# Minibinder mutations against a Caballeronia Fis family transcriptional regulator

The target was a Fis family transcriptional regulator from Caballeronia.

Target sequence: MPRHDADTVILQCRLALEVMRQGGASRTEAQCIAHAVLLTRLLSEVGHGLLDPDIIREAEEGMLAMLDAGAQTGEWRLSEARLPGLMAIVNEHDRQLREVRLADIIACNERLERFIAATTQAPDSKAA

Starting binder: SLNLREEFFYFHLSEQFGGNYEKMAKFLKKKLARMIASGSDDHELMDTIRKVIKVLDRKIAAQQ

Computed backbone of the complex, before any changes:
Amino acid sequence: MPRHDADTVILQCRLALEVMRQGGASRTEAQCIAHAVLLTRLLSEVGHGLLDPDIIREAEEGMLAMLDAGAQTGEWRLSEARLPGLMAIVNEHDRQLREVRLADIIACNERLERFIAATTQAPDSKAA
Amino acid sequence: SLNLREEFFYFHLSEQFGGNYEKMAKFLKKKLARMIASGSDDHELMDTIRKVIKVLDRKIAAQQ
């Protein structure tokens, strides 16, 4: 990935994480971090990961708990106990975006984007 | 229970339907039926859809 594009993505991730730590986050910040965690895991699964898989699993559990709490309460907060694991994920994501071939990053992200596309209400073929 | 990818899918779905469990479940059941009828081989997505339908049906039942 071009360095300035990677810098932009990682800055967004780090800012979202800080907003979630401070307690002023919206669903947007939570979804931004969830996307980064999922893409990091997909890249790691295809051989581009250096983090202990247990660290990734624990971070995913923390994100699940936060998403469940946010949906129930409207507060998208990150507990202090979960922060170190998510910081490690964002640091790994930073390394992946700089070191992994762009085509491999795109391929993994397209797998994730397929799931998002499946939720859309856009006009479908039966409109014909 | 849902893993993170399935929960991510659920949240995007909920955003599309304003959190209306019945509309979300109806949409997914129709989508799954079309995927089956067309012979889709996207088992990962279909399995996610099946799991989320179960969660939504449970939530709908709990409202009664």
């Amino acid at each position: 990935m071009p360095r300035h594009d990677a810098d932009t993505v990682i800055l967004q991730c780090r800012l979202a994480l800080e907003v979630m730590r401070q307690g002023g986050a919206s669903r947007t910040e939570a979804q931004c971090i969830a996307h980064a965690v999922l893409l990091t895991r997909l890249l790691s699964e295809v051989g581009h990961g250096l983090l202990d898989p247990d660290i990734i699993r624990e971070a995913e559990e923390g994100m699940l708990a936060m998403l469940d709490a946010g949906a129930q309460t409207g507060e998208w907060r990150l507990s202090e106990a979960r922060l170190p694991g998510l910081m490690a994920i964002v640091n790994e994501h930073d390394r992946q975006l700089r070191e992994v071939r762009l085509a491999d990053i795109i391929a993994c992200n397209e797998r994730l984007e397929r799931f998002i596309a499946a939720t859309t209400q856009a006009p479908d073929s039966k409109a014909a | 229970s849902l893993n993170l990818r399935e929960e991510f899918f659920y949240f995007h779905l909920s955003e599309q339907f304003g959190g209306n469990y019945e509309k979300m479940a109806k949409f997914l059941k129709k989508k799954l039926a079309r995927m089956i009828a067309s012979g889709s081989d996207d088992h990962e997505l279909m399995d996610t859809i099946r799991k989320v339908i179960k969660v939504l049906d449970r939530k709908i039942a709990a409202q009664q």

All structures and binding effects here were predicted by a model, and experiments might show something different.

## Step 1: L4M+F27E

Binder Leu4, in helix 1, sat against target Val37, Leu38, Glu60, Met63 and Leu64, while Phe27, in helix 2, met target Thr119 and Thr120. Predicted affinity was far lower with both replaced. No reliable pose emerged. Putting a charge in place of a packed ring may have hurt, but neither mutation was tested alone.

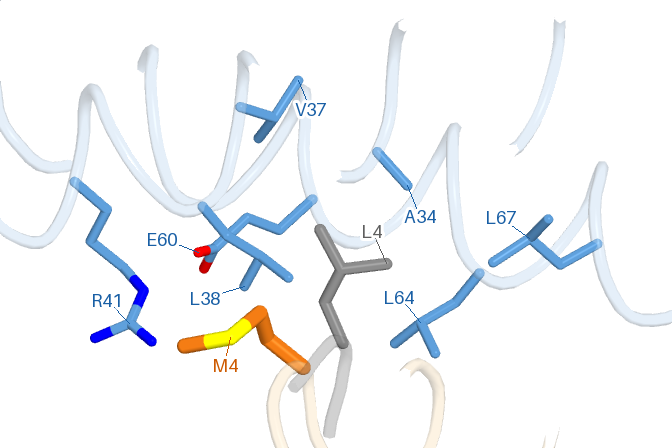
L4M near target Leu38, Glu60 and Leu64, with the old side chain gray, the new one orange and target residues blue. In every panel, a dashed line is a polar contact in that particular model; the discussion ignores those that don't recur across predictions.

## Step 2: E7N

Glu7, in binder helix 1, lay against target Leu64 and Leu67, near the like charge of Asp68. The predicted effect was strongly negative. Asn7 only grazed target Glu60 and Leu64, and binder Leu4 lost target Met63. The longer side chain's packing probably mattered more than relief from repulsion.

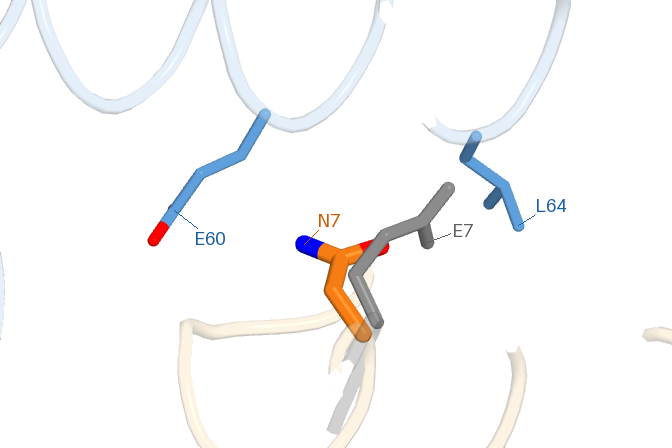
E7N beside target Glu60 and Leu64.

## Step 3: L2F

Leu2, in the binder's opening loop, only brushed target Leu64. Phenylalanine left predicted affinity about the same and was not kept. It touched Leu64 just as lightly, suggesting that extra bulk here had little to rest on.

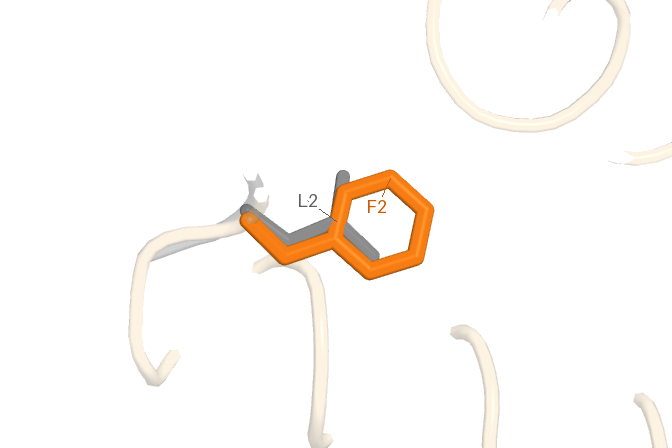
L2F, with no target residue close enough to draw.

## Step 4: R5L

Arg5, in binder helix 1, rested on target Phe115, close to the positive Arg41 and Arg111. Predicted affinity was higher with leucine, and this became the best design so far. Leu5 kept target Phe115 and added Leu38. The gain likely came from removing repulsion while fitting a nonpolar side chain between two hydrophobic residues.

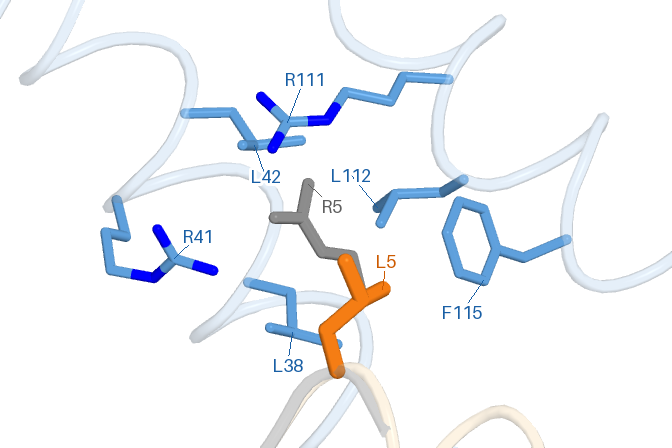
R5L among target Leu38, Arg41, Arg111 and Phe115.

## Step 5: F27L

In the R5L design, Phe27 of helix 2 contacted target Thr119 and Gln121. The predicted effect of leucine was roughly neutral, and phenylalanine stayed. Leu27 skimmed target Ala118, Thr119 and Gln121, and binder Phe17 lost Gln121. Close packing at this edge seemed dispensable.

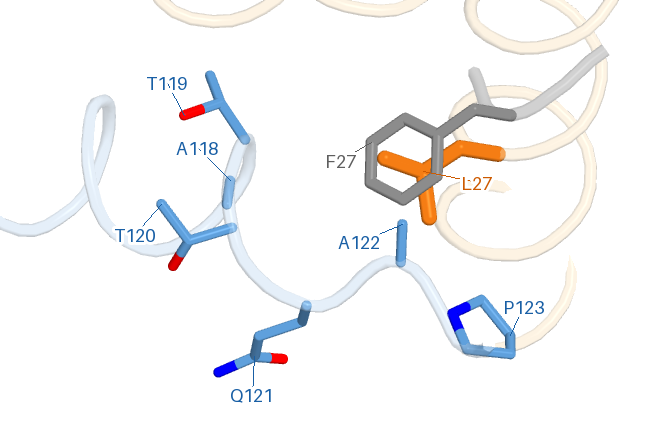
F27L near target Ala118, Thr119 and Gln121.

## Step 6: F11P+D42L

Binder Phe11, in helix 1, touched target Arg27, Leu67, Ala71 and Trp76, while binder loop residue Asp42 formed a salt bridge with target Arg114. The pair gave far lower predicted affinity. The binder could not be placed with confidence. Proline may have distorted the helix, and leucine cannot form a salt bridge, so either could have been responsible.

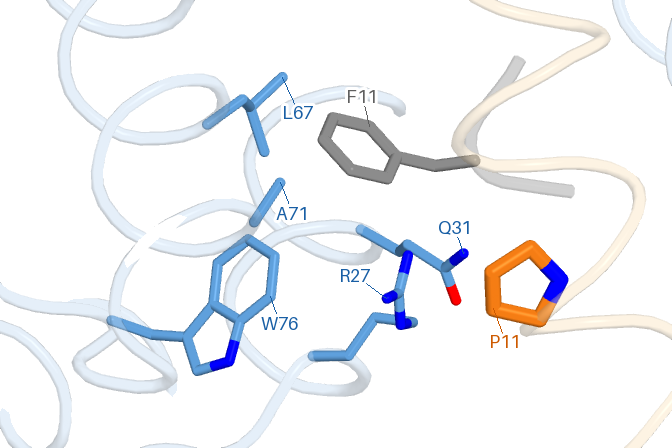
F11P overlaid on the earlier pose, near target Arg27, Leu67 and Trp76.

## Step 7: E7L+F8Y

In binder helix 1, Glu7 leaned on target Leu64 and Leu67, and Phe8 on target His35, Leu38 and Ile116. The predicted effect was negative. Both new residues kept those partners and Tyr8 added target Ala34, but binder Gln16 and Asp42 lost their packing against target Thr120 and Arg114, respectively. Burying a hydroxyl may have been costly, though Tyr8 was not tested alone.

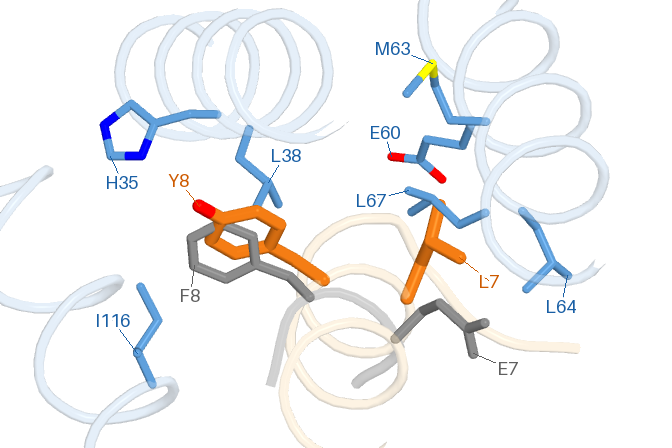
E7L+F8Y with target His35, Leu38, Leu64, Leu67 and Ile116.

## Step 8: Q16I+F27R

Gln16, in binder helix 1, met target Thr120, and Phe27, in helix 2, met target Thr119 and Gln121. Predicted affinity came out far lower than for the best design so far. Without a dependable pose, contacts could not explain the drop or assign it to either mutation.

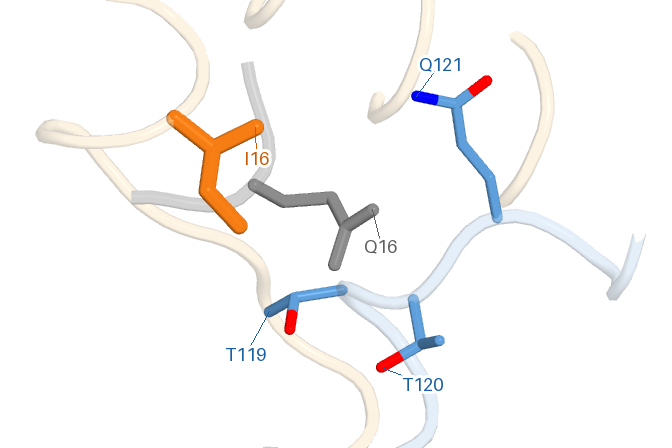
Q16I overlaid on the earlier pose, near target Thr119, Thr120 and Gln121.

## Step 9: E15K+E44W

Binder Glu15, in helix 1, grazed target Arg27 and Gln31. Glu44, in helix 3, formed salt bridges with target Arg111 and Arg114 and touched Phe115. Together the mutations had a strongly negative predicted effect. Lys15 made no lasting contact, and Trp44 lay against target Leu42, Arg111 and Phe115 without the bridges. A more positive binder probably suited this arginine-rich surface poorly.

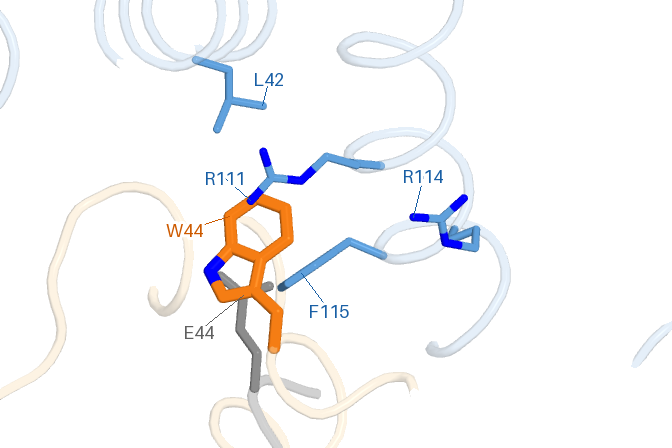
E44W among target Leu42, Arg111, Arg114 and Phe115.

## Step 10: F17Q+F27L

Binder Phe17, in helix 1, and Phe27, in helix 2, both touched target Gln121, with Phe27 also reaching Thr119. Replacing both made predicted affinity far lower. The pose was uncertain. Since F27L alone had been neutral, the cause was probably F17Q or the loss of both rings together.

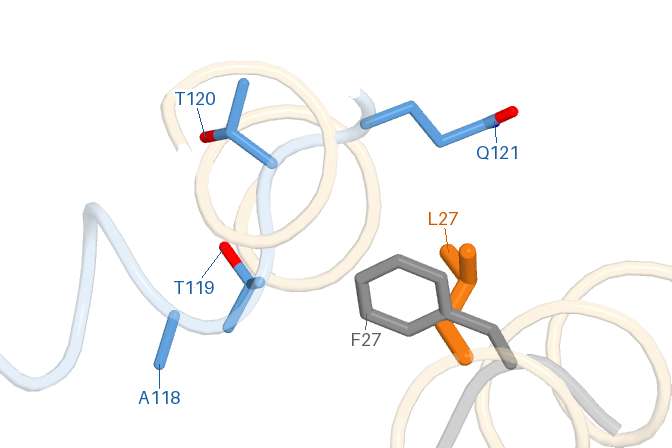
F27L overlaid on the earlier pose, near target Thr119 and Gln121.

## Step 11: F9R

Phe9, in binder helix 1, nestled against target Phe115, Ala118 and Thr119. Arginine had a large negative predicted effect. No convincing complex was modelled. The mutation likely removed important aromatic packing and pushed a charge into a largely nonpolar patch.

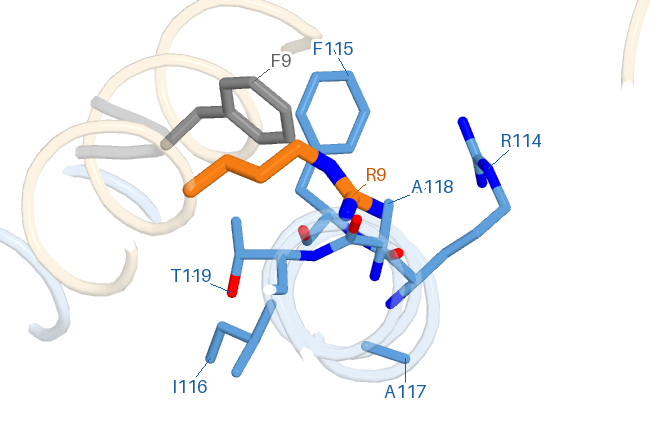
F9R overlaid on the earlier pose, near target Phe115, Ala118 and Thr119.

## Step 12: N3V+H12W

Asn3, in the binder's opening loop, brushed target Leu64, while His12, in helix 1, rested on target Ile116 and Thr119. Predicted affinity was much lower for the pair. The new contacts could not be established. Tryptophan may have been too large, but the loop mutation could also have been responsible.

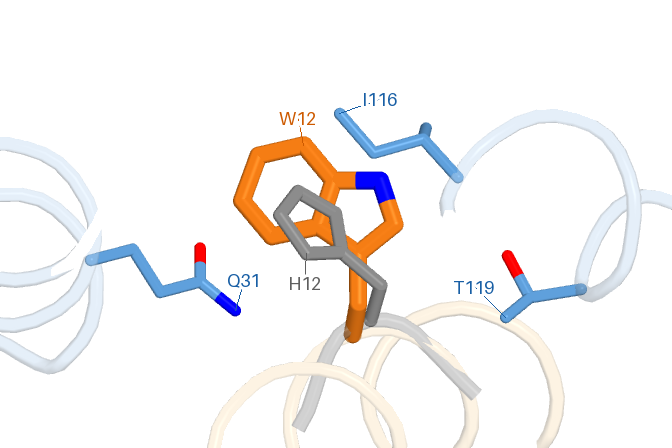
H12W overlaid on the earlier pose, near target Gln31, Ile116 and Thr119.

## Step 13: F27Y+T48R

Binder Phe27, in helix 2, contacted target Thr119 and Gln121, and Thr48, in helix 3, contacted target Phe115. The predicted effect was strongly negative. No trustworthy pose resulted. A long, positive side chain may have fitted badly beside target Phe115 and its neighbouring arginines, although the tyrosine's share remained unknown.

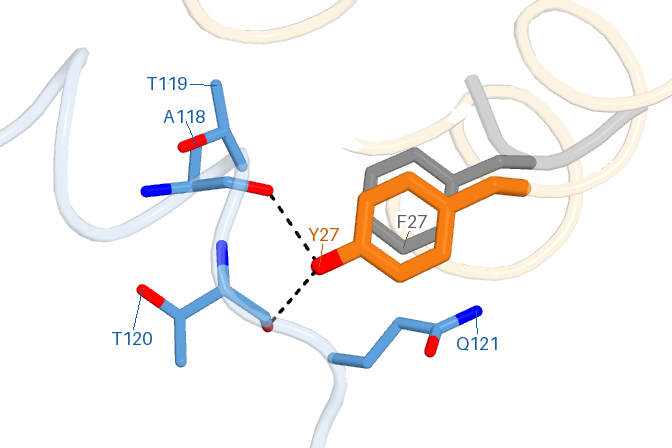
F27Y near target Ala118, Thr119, Thr120 and Gln121.

## Step 14: N3Y

Binder loop residue Asn3 made only glancing contact with target Leu64. With tyrosine, predicted affinity was far lower. Tyr3 remained just as peripheral. Binder Phe8 gained target Ala34 and binder Glu15 gained target Arg27, while binder Phe11 lost target Ala71. These shifts did not explain so large a loss.

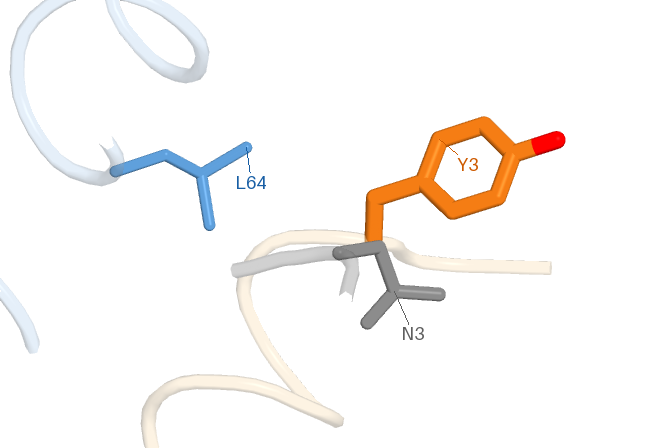
N3Y beside target Leu64.

## Step 15: K31Y

Lys31, in binder helix 2, lay against target Ala118. The mutation's predicted effect was large and negative. Tyr31 kept that contact, but binder Glu7 and Asp42 no longer packed against target Leu67 and Arg114, respectively. The rigid ring may have nudged the binder out of position.

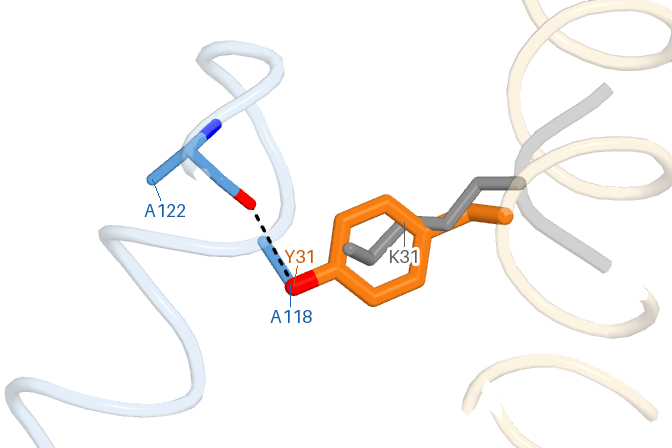
K31Y near target Ala118 and Ala122.

## Step 16: L5V

Leu5, in binder helix 1, spanned target Leu38 and Phe115. Valine gave lower predicted affinity, so leucine stayed. Val5 touched the same residues, but being shorter and branched near the backbone, it probably filled the space less well and favored the helix less.

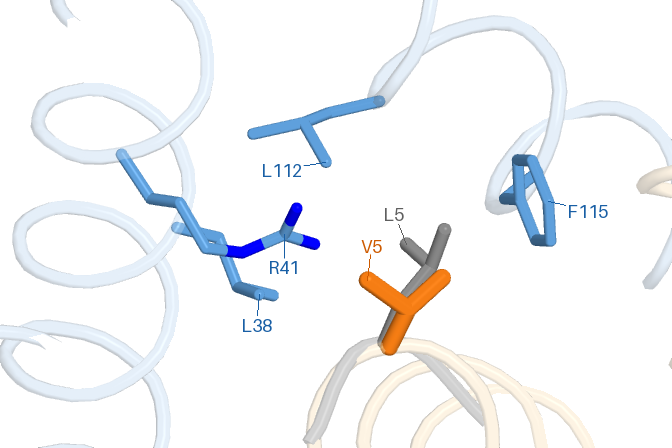
L5V near target Leu38 and Phe115.

## Step 17: E15G+S40D

Glu15, in binder helix 1, lightly touched target Arg27 and Gln31, while binder loop residue Ser40 had no stable target contact. The predicted effect was positive, and both mutations joined R5L in the best design so far.

Gly15 only grazed target Arg27, and Asp40 found no steady partner. However, binder Phe11 gained a backbone hydrogen bond to target Arg27 and traded Ala71 for Ala30. Binder Phe8 gained target Ala34, while binder Gln16 lost target Thr120. Glycine may have let the helix settle closer, or aspartate may have complemented the target's arginines from a distance; the two were not separated.

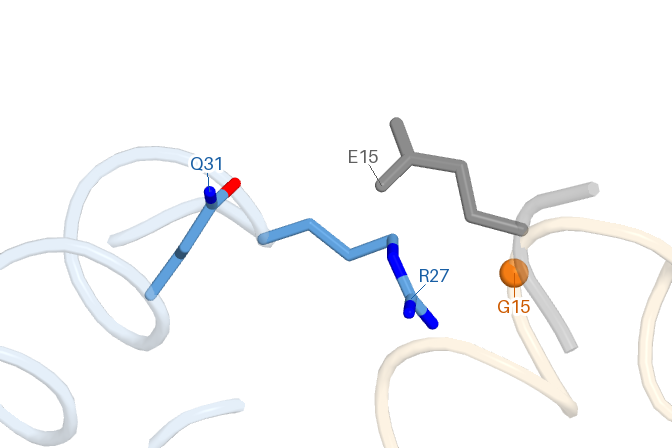
E15G near target Arg27 and Gln31.

## Step 18: L5W

Leu5 of binder helix 1 still sat between target Leu38 and Phe115. Predicted affinity was lower with tryptophan. Trp5 additionally reached target Leu42, Arg111 and Leu112, but binder Glu7 lost target Leu67 and binder Phe8 traded target His35 for Leu112. The large ring seemingly gained its contacts by displacing the helix.

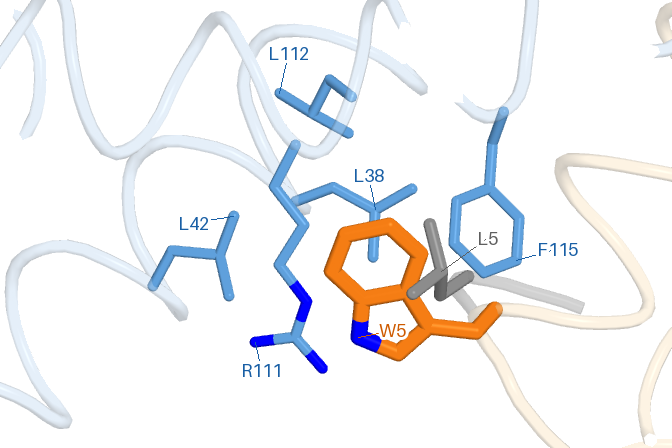
L5W among target Leu38, Leu42, Arg111, Leu112 and Phe115.

## Step 19: F17Y

Phe17, in binder helix 1, rested on target Gln121. Predicted affinity was essentially unchanged, and the mutation was not kept. Tyr17 only skimmed Gln121, while binder Gln16 regained target Thr120, so the small changes may have cancelled.

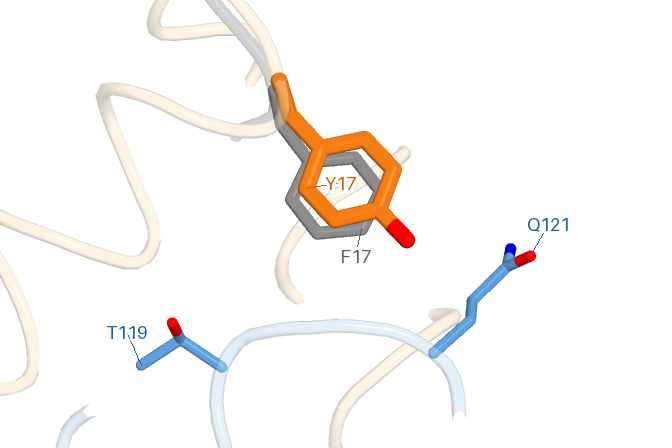
F17Y near target Thr119 and Gln121.

## Final design: R5L+E15G+S40D

The best design overall came from step 17. Its interface was modelled with confidence, and its predicted affinity was far higher than the starting binder's.

Final binder: SLNLLEEFFYFHLSGQFGGNYEKMAKFLKKKLARMIASGDDDHELMDTIRKVIKVLDRKIAAQQ

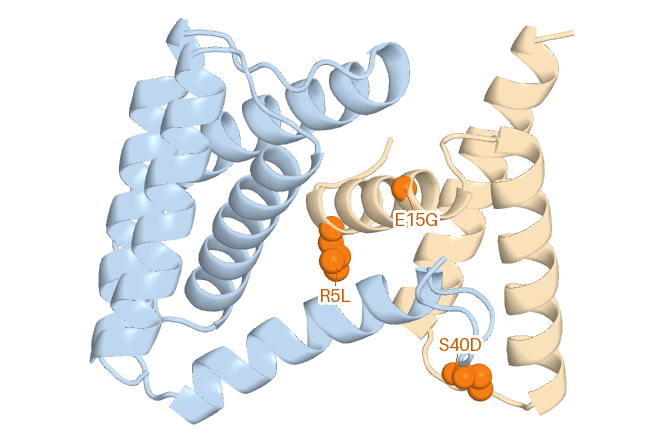
The final complex, with the target pale blue, the binder pale orange and the R5L+E15G+S40D changes as orange spheres.

## What the predictions favored

The predictions favored a hydrophobic face on binder helix 1. Leu4, Leu5 and Phe8 gathered around target Leu38, binder Phe9 covered target Phe115 and Ala118, and binder Phe11 met target Leu67 and Trp76. Position 5 did best with a medium nonpolar side chain, as leucine beat arginine, valine and tryptophan. Binder His12, Leu45 and Thr48 extended the packing along the target helix bearing Phe115.

Around that face, the favored design kept acidic Asp42 and Glu44 opposite the target's Arg111 and Arg114 patch, and carried Gly15 and Asp40 as a pair. Binder positions 2, 17 and 27 each tolerated a conservative swap.

The predictions disfavored arginine at binder positions 5 and 9, asparagine at 7, and tyrosine at 3 or 31. Proline in helix 1, charge at 27 and loss of the salt bridges also looked risky, although each was seen only alongside another mutation. Bulkier residues that added contacts did not reliably raise predicted affinity.